# Minibinder substitutions against a DUF2007 domain

A strand phenylalanine marks this site on the target, a DUF2007 domain-containing protein from Armatimonadota, and lies among other aromatic residues and loops. All structures and binding effects described here were predicted, and none is an experimental finding.

Target sequence: MRWRILGAEERSRIGQFVAVAVAGDDMTATLVRDYLRTHGVAANFPPVTYIFRVIPEGTHIWVHYDDEADALGLLRQLEMEWYTES

Starting 77-residue binder: SEEEREEVLEELREIIEELSEKAEERSEEIAEEFDRYADDFIDDIEENFPDKAEEFKDDLIAFLFFIFDFVVWRYSQ

Structure prediction before any mutation:
Amino acid sequence: MRWRILGAEERSRIGQFVAVAVAGDDMTATLVRDYLRTHGVAANFPPVTYIFRVIPEGTHIWVHYDDEADALGLLRQLEMEWYTES
Amino acid sequence: SEEEREEVLEELREIIEELSEKAEERSEEIAEEFDRYADDFIDDIEENFPDKAEEFKDDLIAFLFFIFDFVVWRYSQ
Repeated sequence: MRWRILGAEERSRIGQFVAVAVAGDDMTATLVRDYLRTHGVAANFPPVTYIFRVIPEGTHIWVHYDDEADALGLLRQLEMEWYTES
Repeated sequence: SEEEREEVLEELREIIEELSEKAEERSEEIAEEFDRYADDFIDDIEENFPDKAEEFKDDLIAFLFFIFDFVVWRYSQ
């Protein structure tokens, strides 16, 4: 299962929400979303961003832009755990 | 089509009205914040999503409920 943190130029916005990660499949997107949710960051991955000129490499995970910094920190921690255990 | 796009937008606006009433049951502030978030969402959809709204209607509805849950959570604490 593969996902990655979106770089600054890739973090598109819809309304007051920003995409912070992209996952290659729905199972992976669910795991990333649930990790954020477990740590207090509301997150979801509707495919709407696929249409709005974001990178078409999979399912984008969205958070509120006030949570962007916290989400990125949590995702960096998850990335370390994910690839260390693989 | 344009006609199908307008039907999706109308359905989204109907759901927004229902959610706004539910938000108002919590407080006027929550309803005002939800209306502002929902307006921003609709504006972005109208500007950037005119020819695919029908294809992604369920995902747009899911995102709208995500917005509602977020606003309730953010402004109830």

Binder Y37 on helix 2 and F63, F66, I67 and F70 on helix 3 surrounded that phenylalanine, target F17. Helix 2 also followed the target's I14–Q16 loop, while helix 3 ran along the stretch from target A42 to I51.

## Helix 3 and the target's N44 loop

E7A and F66M moved the predicted affinity sharply upward. Binder position 7, on helix 1, had no steady target contact with either residue. Binder F66 had rested against target F17 and N44, whereas M66 formed a backbone hydrogen bond to N44 and also reached target F45, P46 and W62. Flexible methionine may have followed this loop better than a rigid ring, although neither substitution was tested alone. Binder R36 also gained a hydrogen bond to target Q16. This became the best design so far, and both substitutions were carried forward.

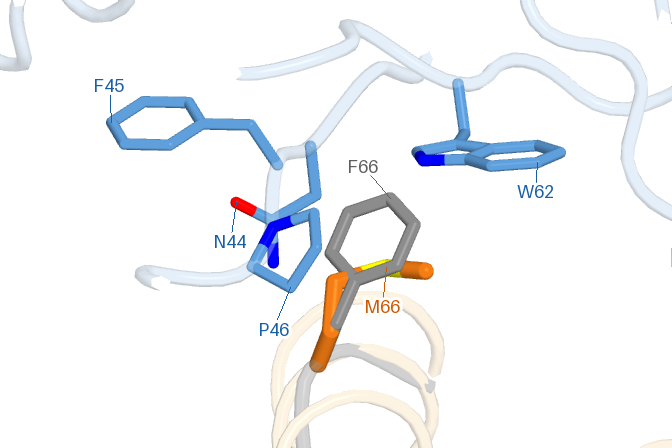
F66M near target N44, F45, P46 and W62, with the old binder laid onto the new pose (old side chain gray, new orange, target blue). Throughout, dashed lines are the polar contacts of just the one model drawn; only those that persist from model to model count as bonds in the text.

With F63M, F70E and R74E, the binder likely ranked far below the best design so far, and no reliable pose emerged. Binder F63 had touched target I14, F17 and W62, F70 had covered target F17 and A42–N44, and R74 had met target A42. Removing both rings and bringing charge to a largely nonpolar patch plausibly cost packing.

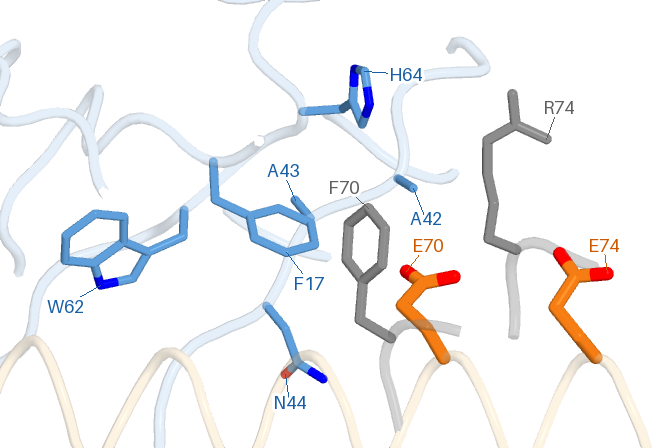
F70E and R74E with target F17, A42, N44 and H64.

## Helix 2 and the target's I14–Q16 loop

With Y37W, D40N and L60E in place, the binder appeared to underperform the best design so far by a wide margin, and its placement was uncertain. Binder Y37 had fitted against target Q16, F17 and H64, where tryptophan may have been too bulky. D40N altered a hydrogen-bond partner of target Q16, and L60E charged a helix 3 position that had no steady target contact, perhaps disturbing the binder's fold.

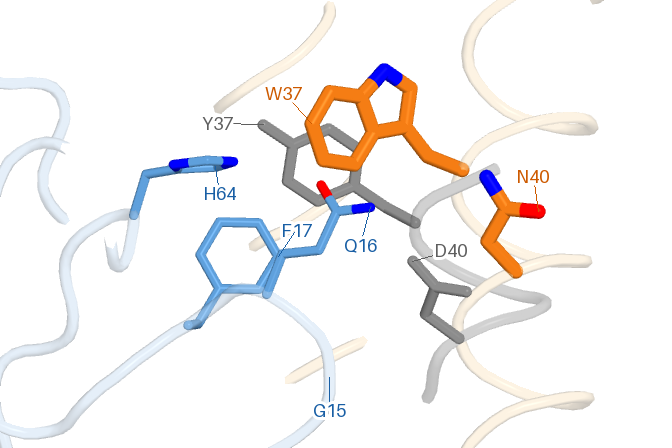
Y37W and D40N beside target Q16, F17 and H64.

With R36K, D44N and F63Y, the modelled hold on the target loosened greatly, leaving no dependable pose. Binder R36 had hydrogen-bonded to target Q16, and D44 to the backbone of target G15. Asparagine generally accepts such a bond less strongly than aspartate, and tyrosine added a hydroxyl to the nonpolar setting of binder F63. Either could have mattered.

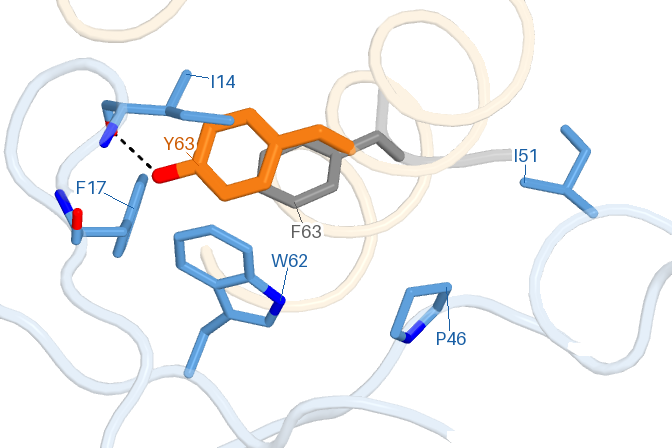
F63Y among target I14, F17 and W62.

For R36G, D44E and R74N, the computed outcome was strongly negative for binding, and the complex was poorly defined. Glycine removed the binder side chain that met target Q16 and may have weakened helix 2. Glutamate kept the charge at binder position 44, but its extra length may have misaligned the bond to target G15. R74N shortened the side chain beside target A42.

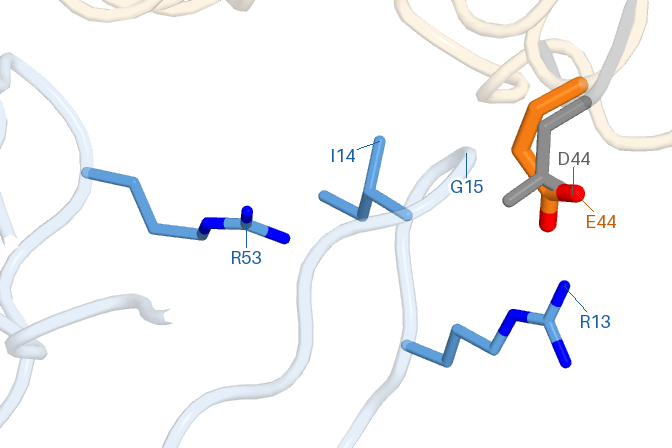
D44E near target R13, I14 and G15.

## The target's P47–F52 edge and the aromatic center

R36I, F56M and A62Q made predicted binding much weaker, with no trustworthy pose. Isoleucine could not replace the side-chain hydrogen bond from binder R36 to target Q16. On helix 3, binder F56 had lain against target Y50 and A62 against target P47, so the design exchanged an aromatic contact for a flexible one and put a longer, polar residue beside the proline.

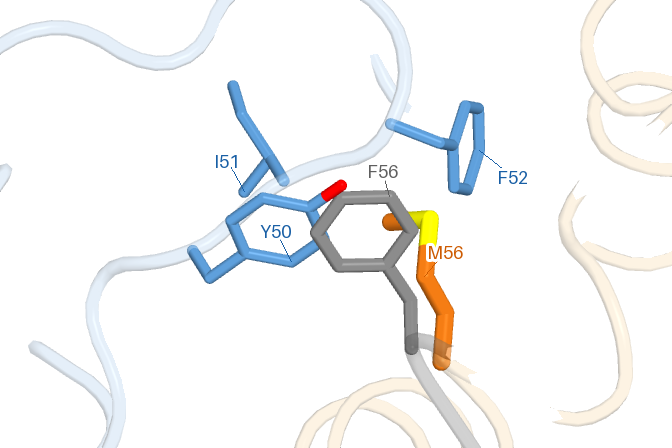
F56M beside target Y50, I51 and F52.

Under F56H, D59R and A62Y, the predicted affinity fell steeply, and the binder could not be placed with confidence. All three sat along this edge, where binder D59 had touched target Y50 and I51. The long arginine and the tyrosine ring may have crowded it, while histidine offered target Y50 a more polar partner.

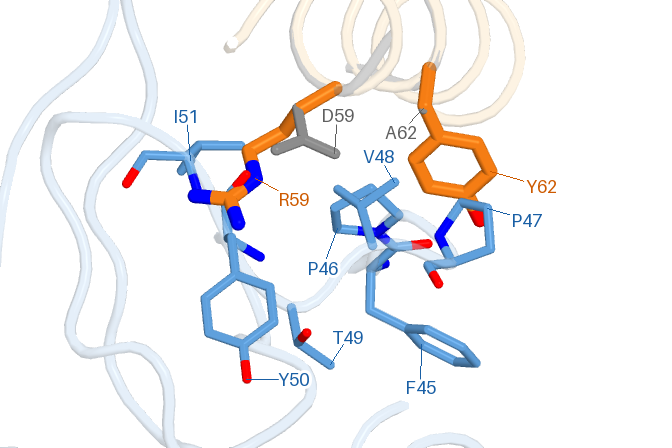
D59R and A62Y near target P47, Y50 and I51, with the variant laid onto the earlier design's pose.

With F41I, P50N and R74G, the binder likely ranked far behind the best design so far and lacked a settled pose. Binder F41, on helix 2, had leaned on target I14, which the shorter isoleucine might not reach. Binder P50 had no steady target contact but may have stiffened its loop, and glycine at binder position 74 removed the side chain touching target A42.

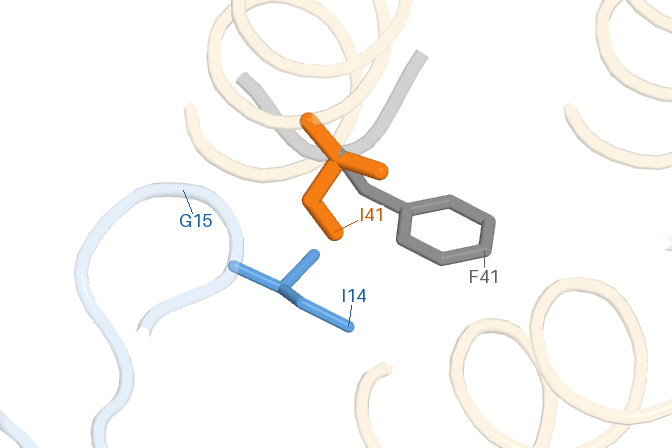
F41I next to target I14 and G15.

With F63L and I67M, the binder appeared to bind far less well than the best design so far, and its orientation was unresolved. Both original residues had contacted target F17. Since the replacements were still hydrophobic, the result suggested that shape mattered here as well.

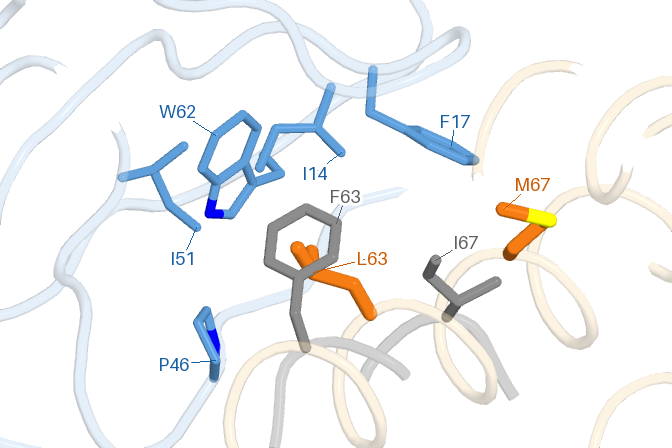
F63L and I67M around target I14, F17 and W62.

With D40L and M66I, the predicted hold became much looser, and no convincing pose was found. Leucine could not reproduce the hydrogen bond from binder D40 to target Q16. Isoleucine, branched near the backbone, probably lacked the reach of binder M66 toward target P46 and W62.

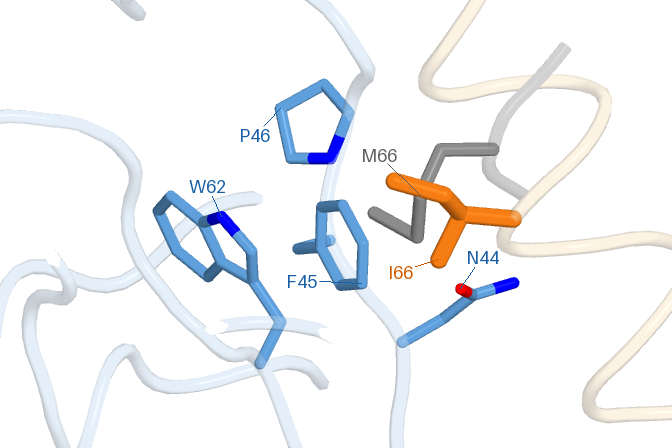
M66I with target N44, F45, P46 and W62.

The computed result of F56W, I67F and R74V was strongly unfavorable for binding, and the binder adopted a different pose. Binder position 56 moved from target Y50 to H64 and D67, position 67 from target F17 to I14 and P46, and position 74 from target A42 to V54. The larger rings may not have fitted the earlier arrangement.

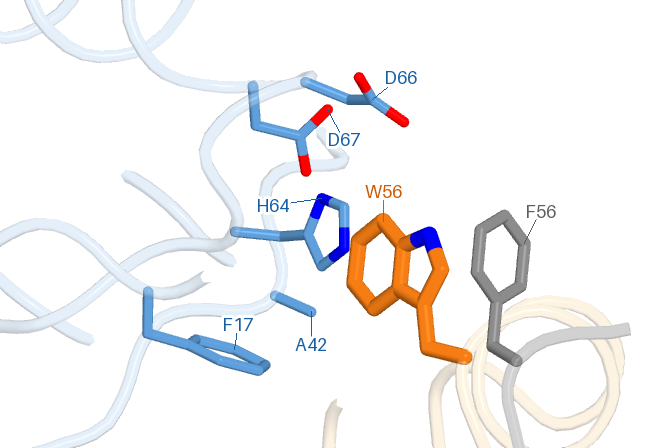
F56W near target H64 and D67, with the old binder laid onto the new pose.

## Polar contacts and neighboring side chains

R36E, L60F and Y75H made predicted binding stronger. Binder E36 hydrogen-bonded to target Q16 as R36 had, which is reasonable because a glutamine amide can both donate and accept. Binder positions 60 and 75 had no steady target contact before or after, and D59 lost its contact with target Y50. The contacts did not explain the gain. This became the best design so far, and all three substitutions were carried forward.

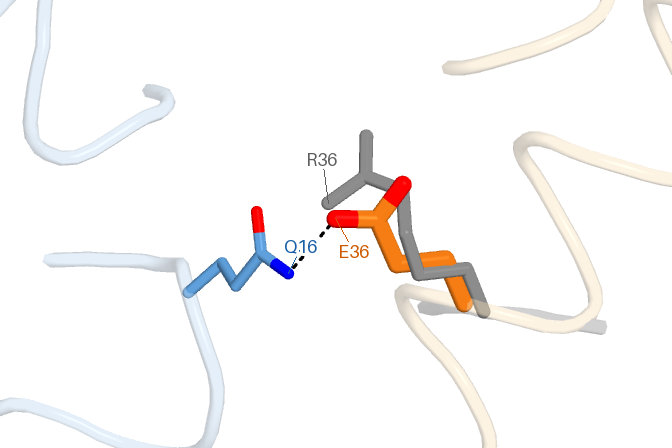
R36E beside target Q16.

Under D44N, M66F and F70Y, the modelled affinity dropped markedly. Binder N44 only grazed target R13–G15, without the aspartate's hydrogen bond. Binder F66 regained target F17 but lost target F45 and the backbone bond to target N44, while Y70 kept target F17 and A42 but released A43 and N44. The loss may therefore have been spread across both target loops.

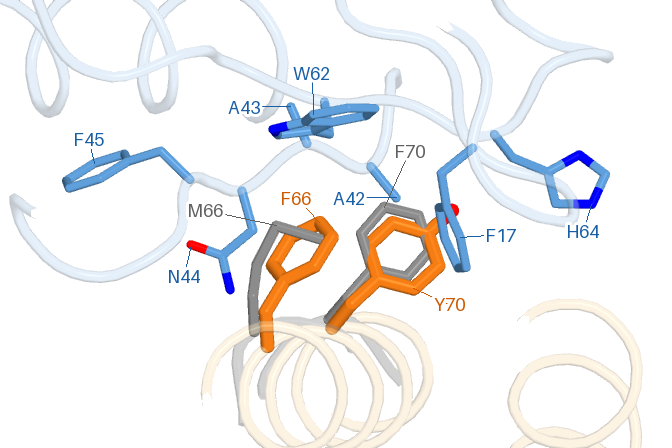
F70Y and M66F with target F17, A42, N44 and W62.

With D59E, F63A and I67Q, the binder likely ranked far lower than the best design so far, with its position left in doubt. Alanine removed the ring that met target I14, F17 and W62, and glutamine put a polar group beside F17, probably weakening the hydrophobic center. D59E lengthened a side chain that now adjoined target I51 and F52.

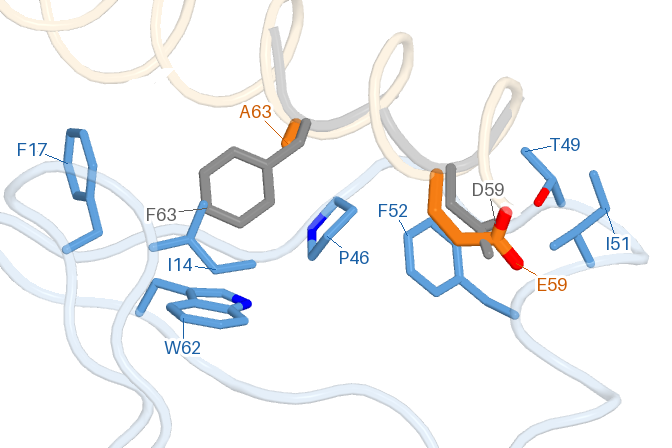
D59E and F63A near target F17, I51, F52 and W62, with the variant laid onto the earlier design's pose.

With F41Y and D58Q, the binder appeared to fall far short of the best design so far. Binder Y41 still touched target I14, as F41 had. On helix 3, binder D58 had lain against target I51, whereas Q58 only brushed target Y50. These modest changes did not readily explain so large a loss.

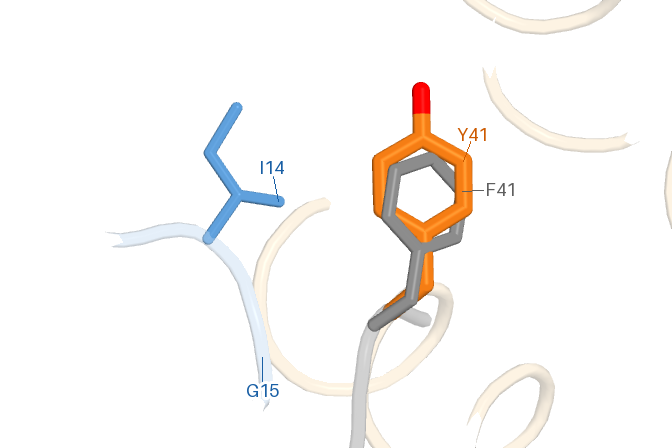
F41Y beside target I14 and G15.

With F63M and I67V, the computed hold slackened greatly. Binder V67 still met target F17, but M63 retained only target W62, losing I14 and F17. The phenylalanine ring seemed better able to bridge these residues, though the smaller valine may also have contributed.

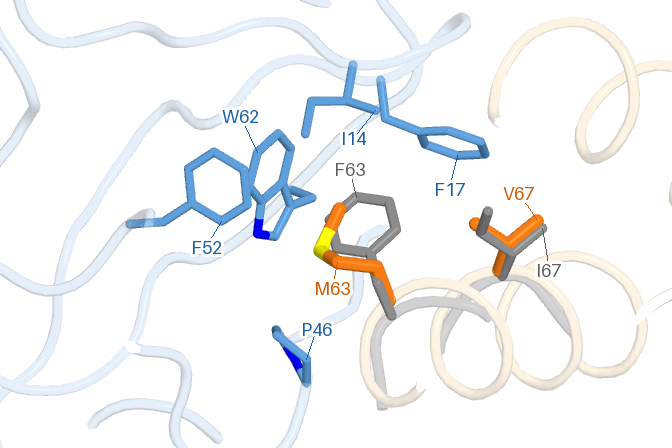
F63M and I67V among target I14, F17 and W62.

D59I, A62L and R74V gave a heavily negative predicted outcome for binding, without a credible pose. Binder D59 had met target I51 and F52, while A62 had only skimmed target P46 and P47, and R74 target A42 and H64. Leucine may have lacked room beside the prolines, and the branched isoleucine and valine may have suited helix 3 poorly.

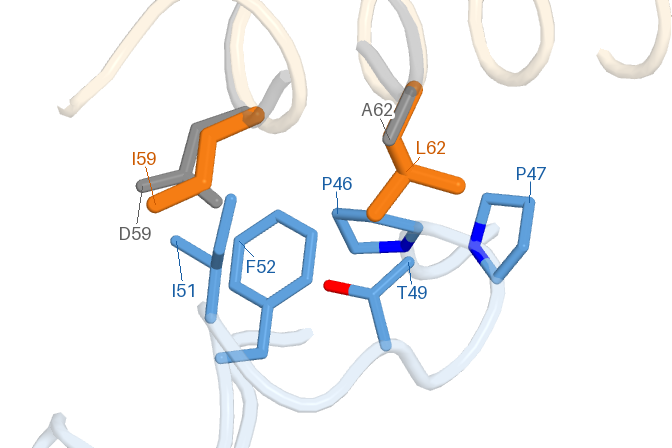
D59I and A62L near target P46, P47, I51 and F52, with the variant laid onto the earlier design's pose.

Y37H, D58H and I67T made modelled binding far weaker, and the docking was uncertain. Binder H37 and T67 were smaller, more polar replacements for neighbors of target F17 and probably covered it less well. D58H placed a ring where the aspartate had touched target I51.

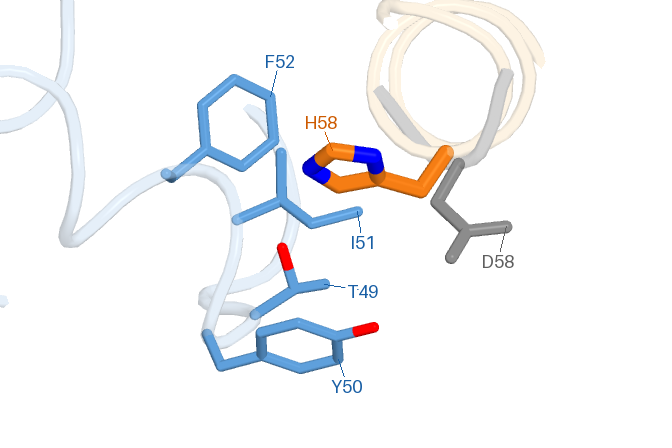
D58H near target Y50, I51 and F52, with the variant laid onto the earlier design's pose.

## The overall interface

The best design overall carried E7A, R36E, L60F, F66M and Y75H. It had a confidently modelled interface and was predicted to bind far better than the starting binder.

Final sequence: SEEEREAVLEELREIIEELSEKAEERSEEIAEEFDEYADDFIDDIEENFPDKAEEFKDDFIAFLFMIFDFVVWRHSQ

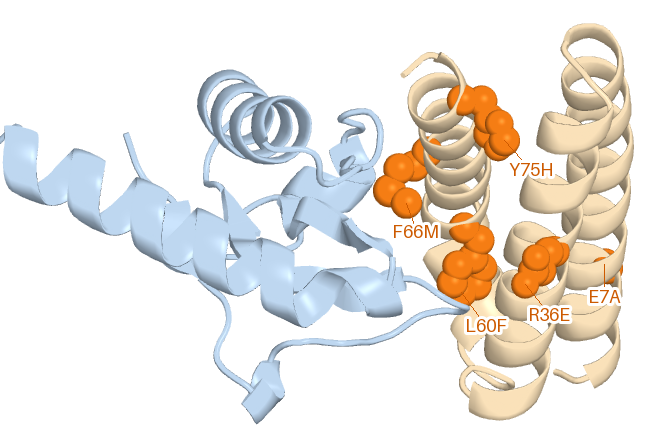
The final complex, with the target pale blue, the binder pale orange and side chains that differ from the start as orange spheres.

Because substitutions always came in groups, preferences at single positions remained inferences. The predictions favored binder Y37, F63, I67 and F70 as a closely fitted, largely nonpolar shell around target F17, with F41 against target I14, W73 against target R37 and A42, and a flexible methionine at position 66 along target N44–P46 and W62. They also favored hydrogen-bonding side chains at binder positions 36 and 40 for target Q16, and aspartate at position 44 for the target G15 backbone. Short side chains at binder positions 58, 59 and 62 suited the target's P47–F52 edge.

The predictions argued against crowding that edge, against charging, shrinking or enlarging the shell around target F17, and against removing the hydrogen bonds from helix 2. Every design that replaced binder F56, F63, I67 or R74 was predicted to bind much worse, including those with conservative exchanges.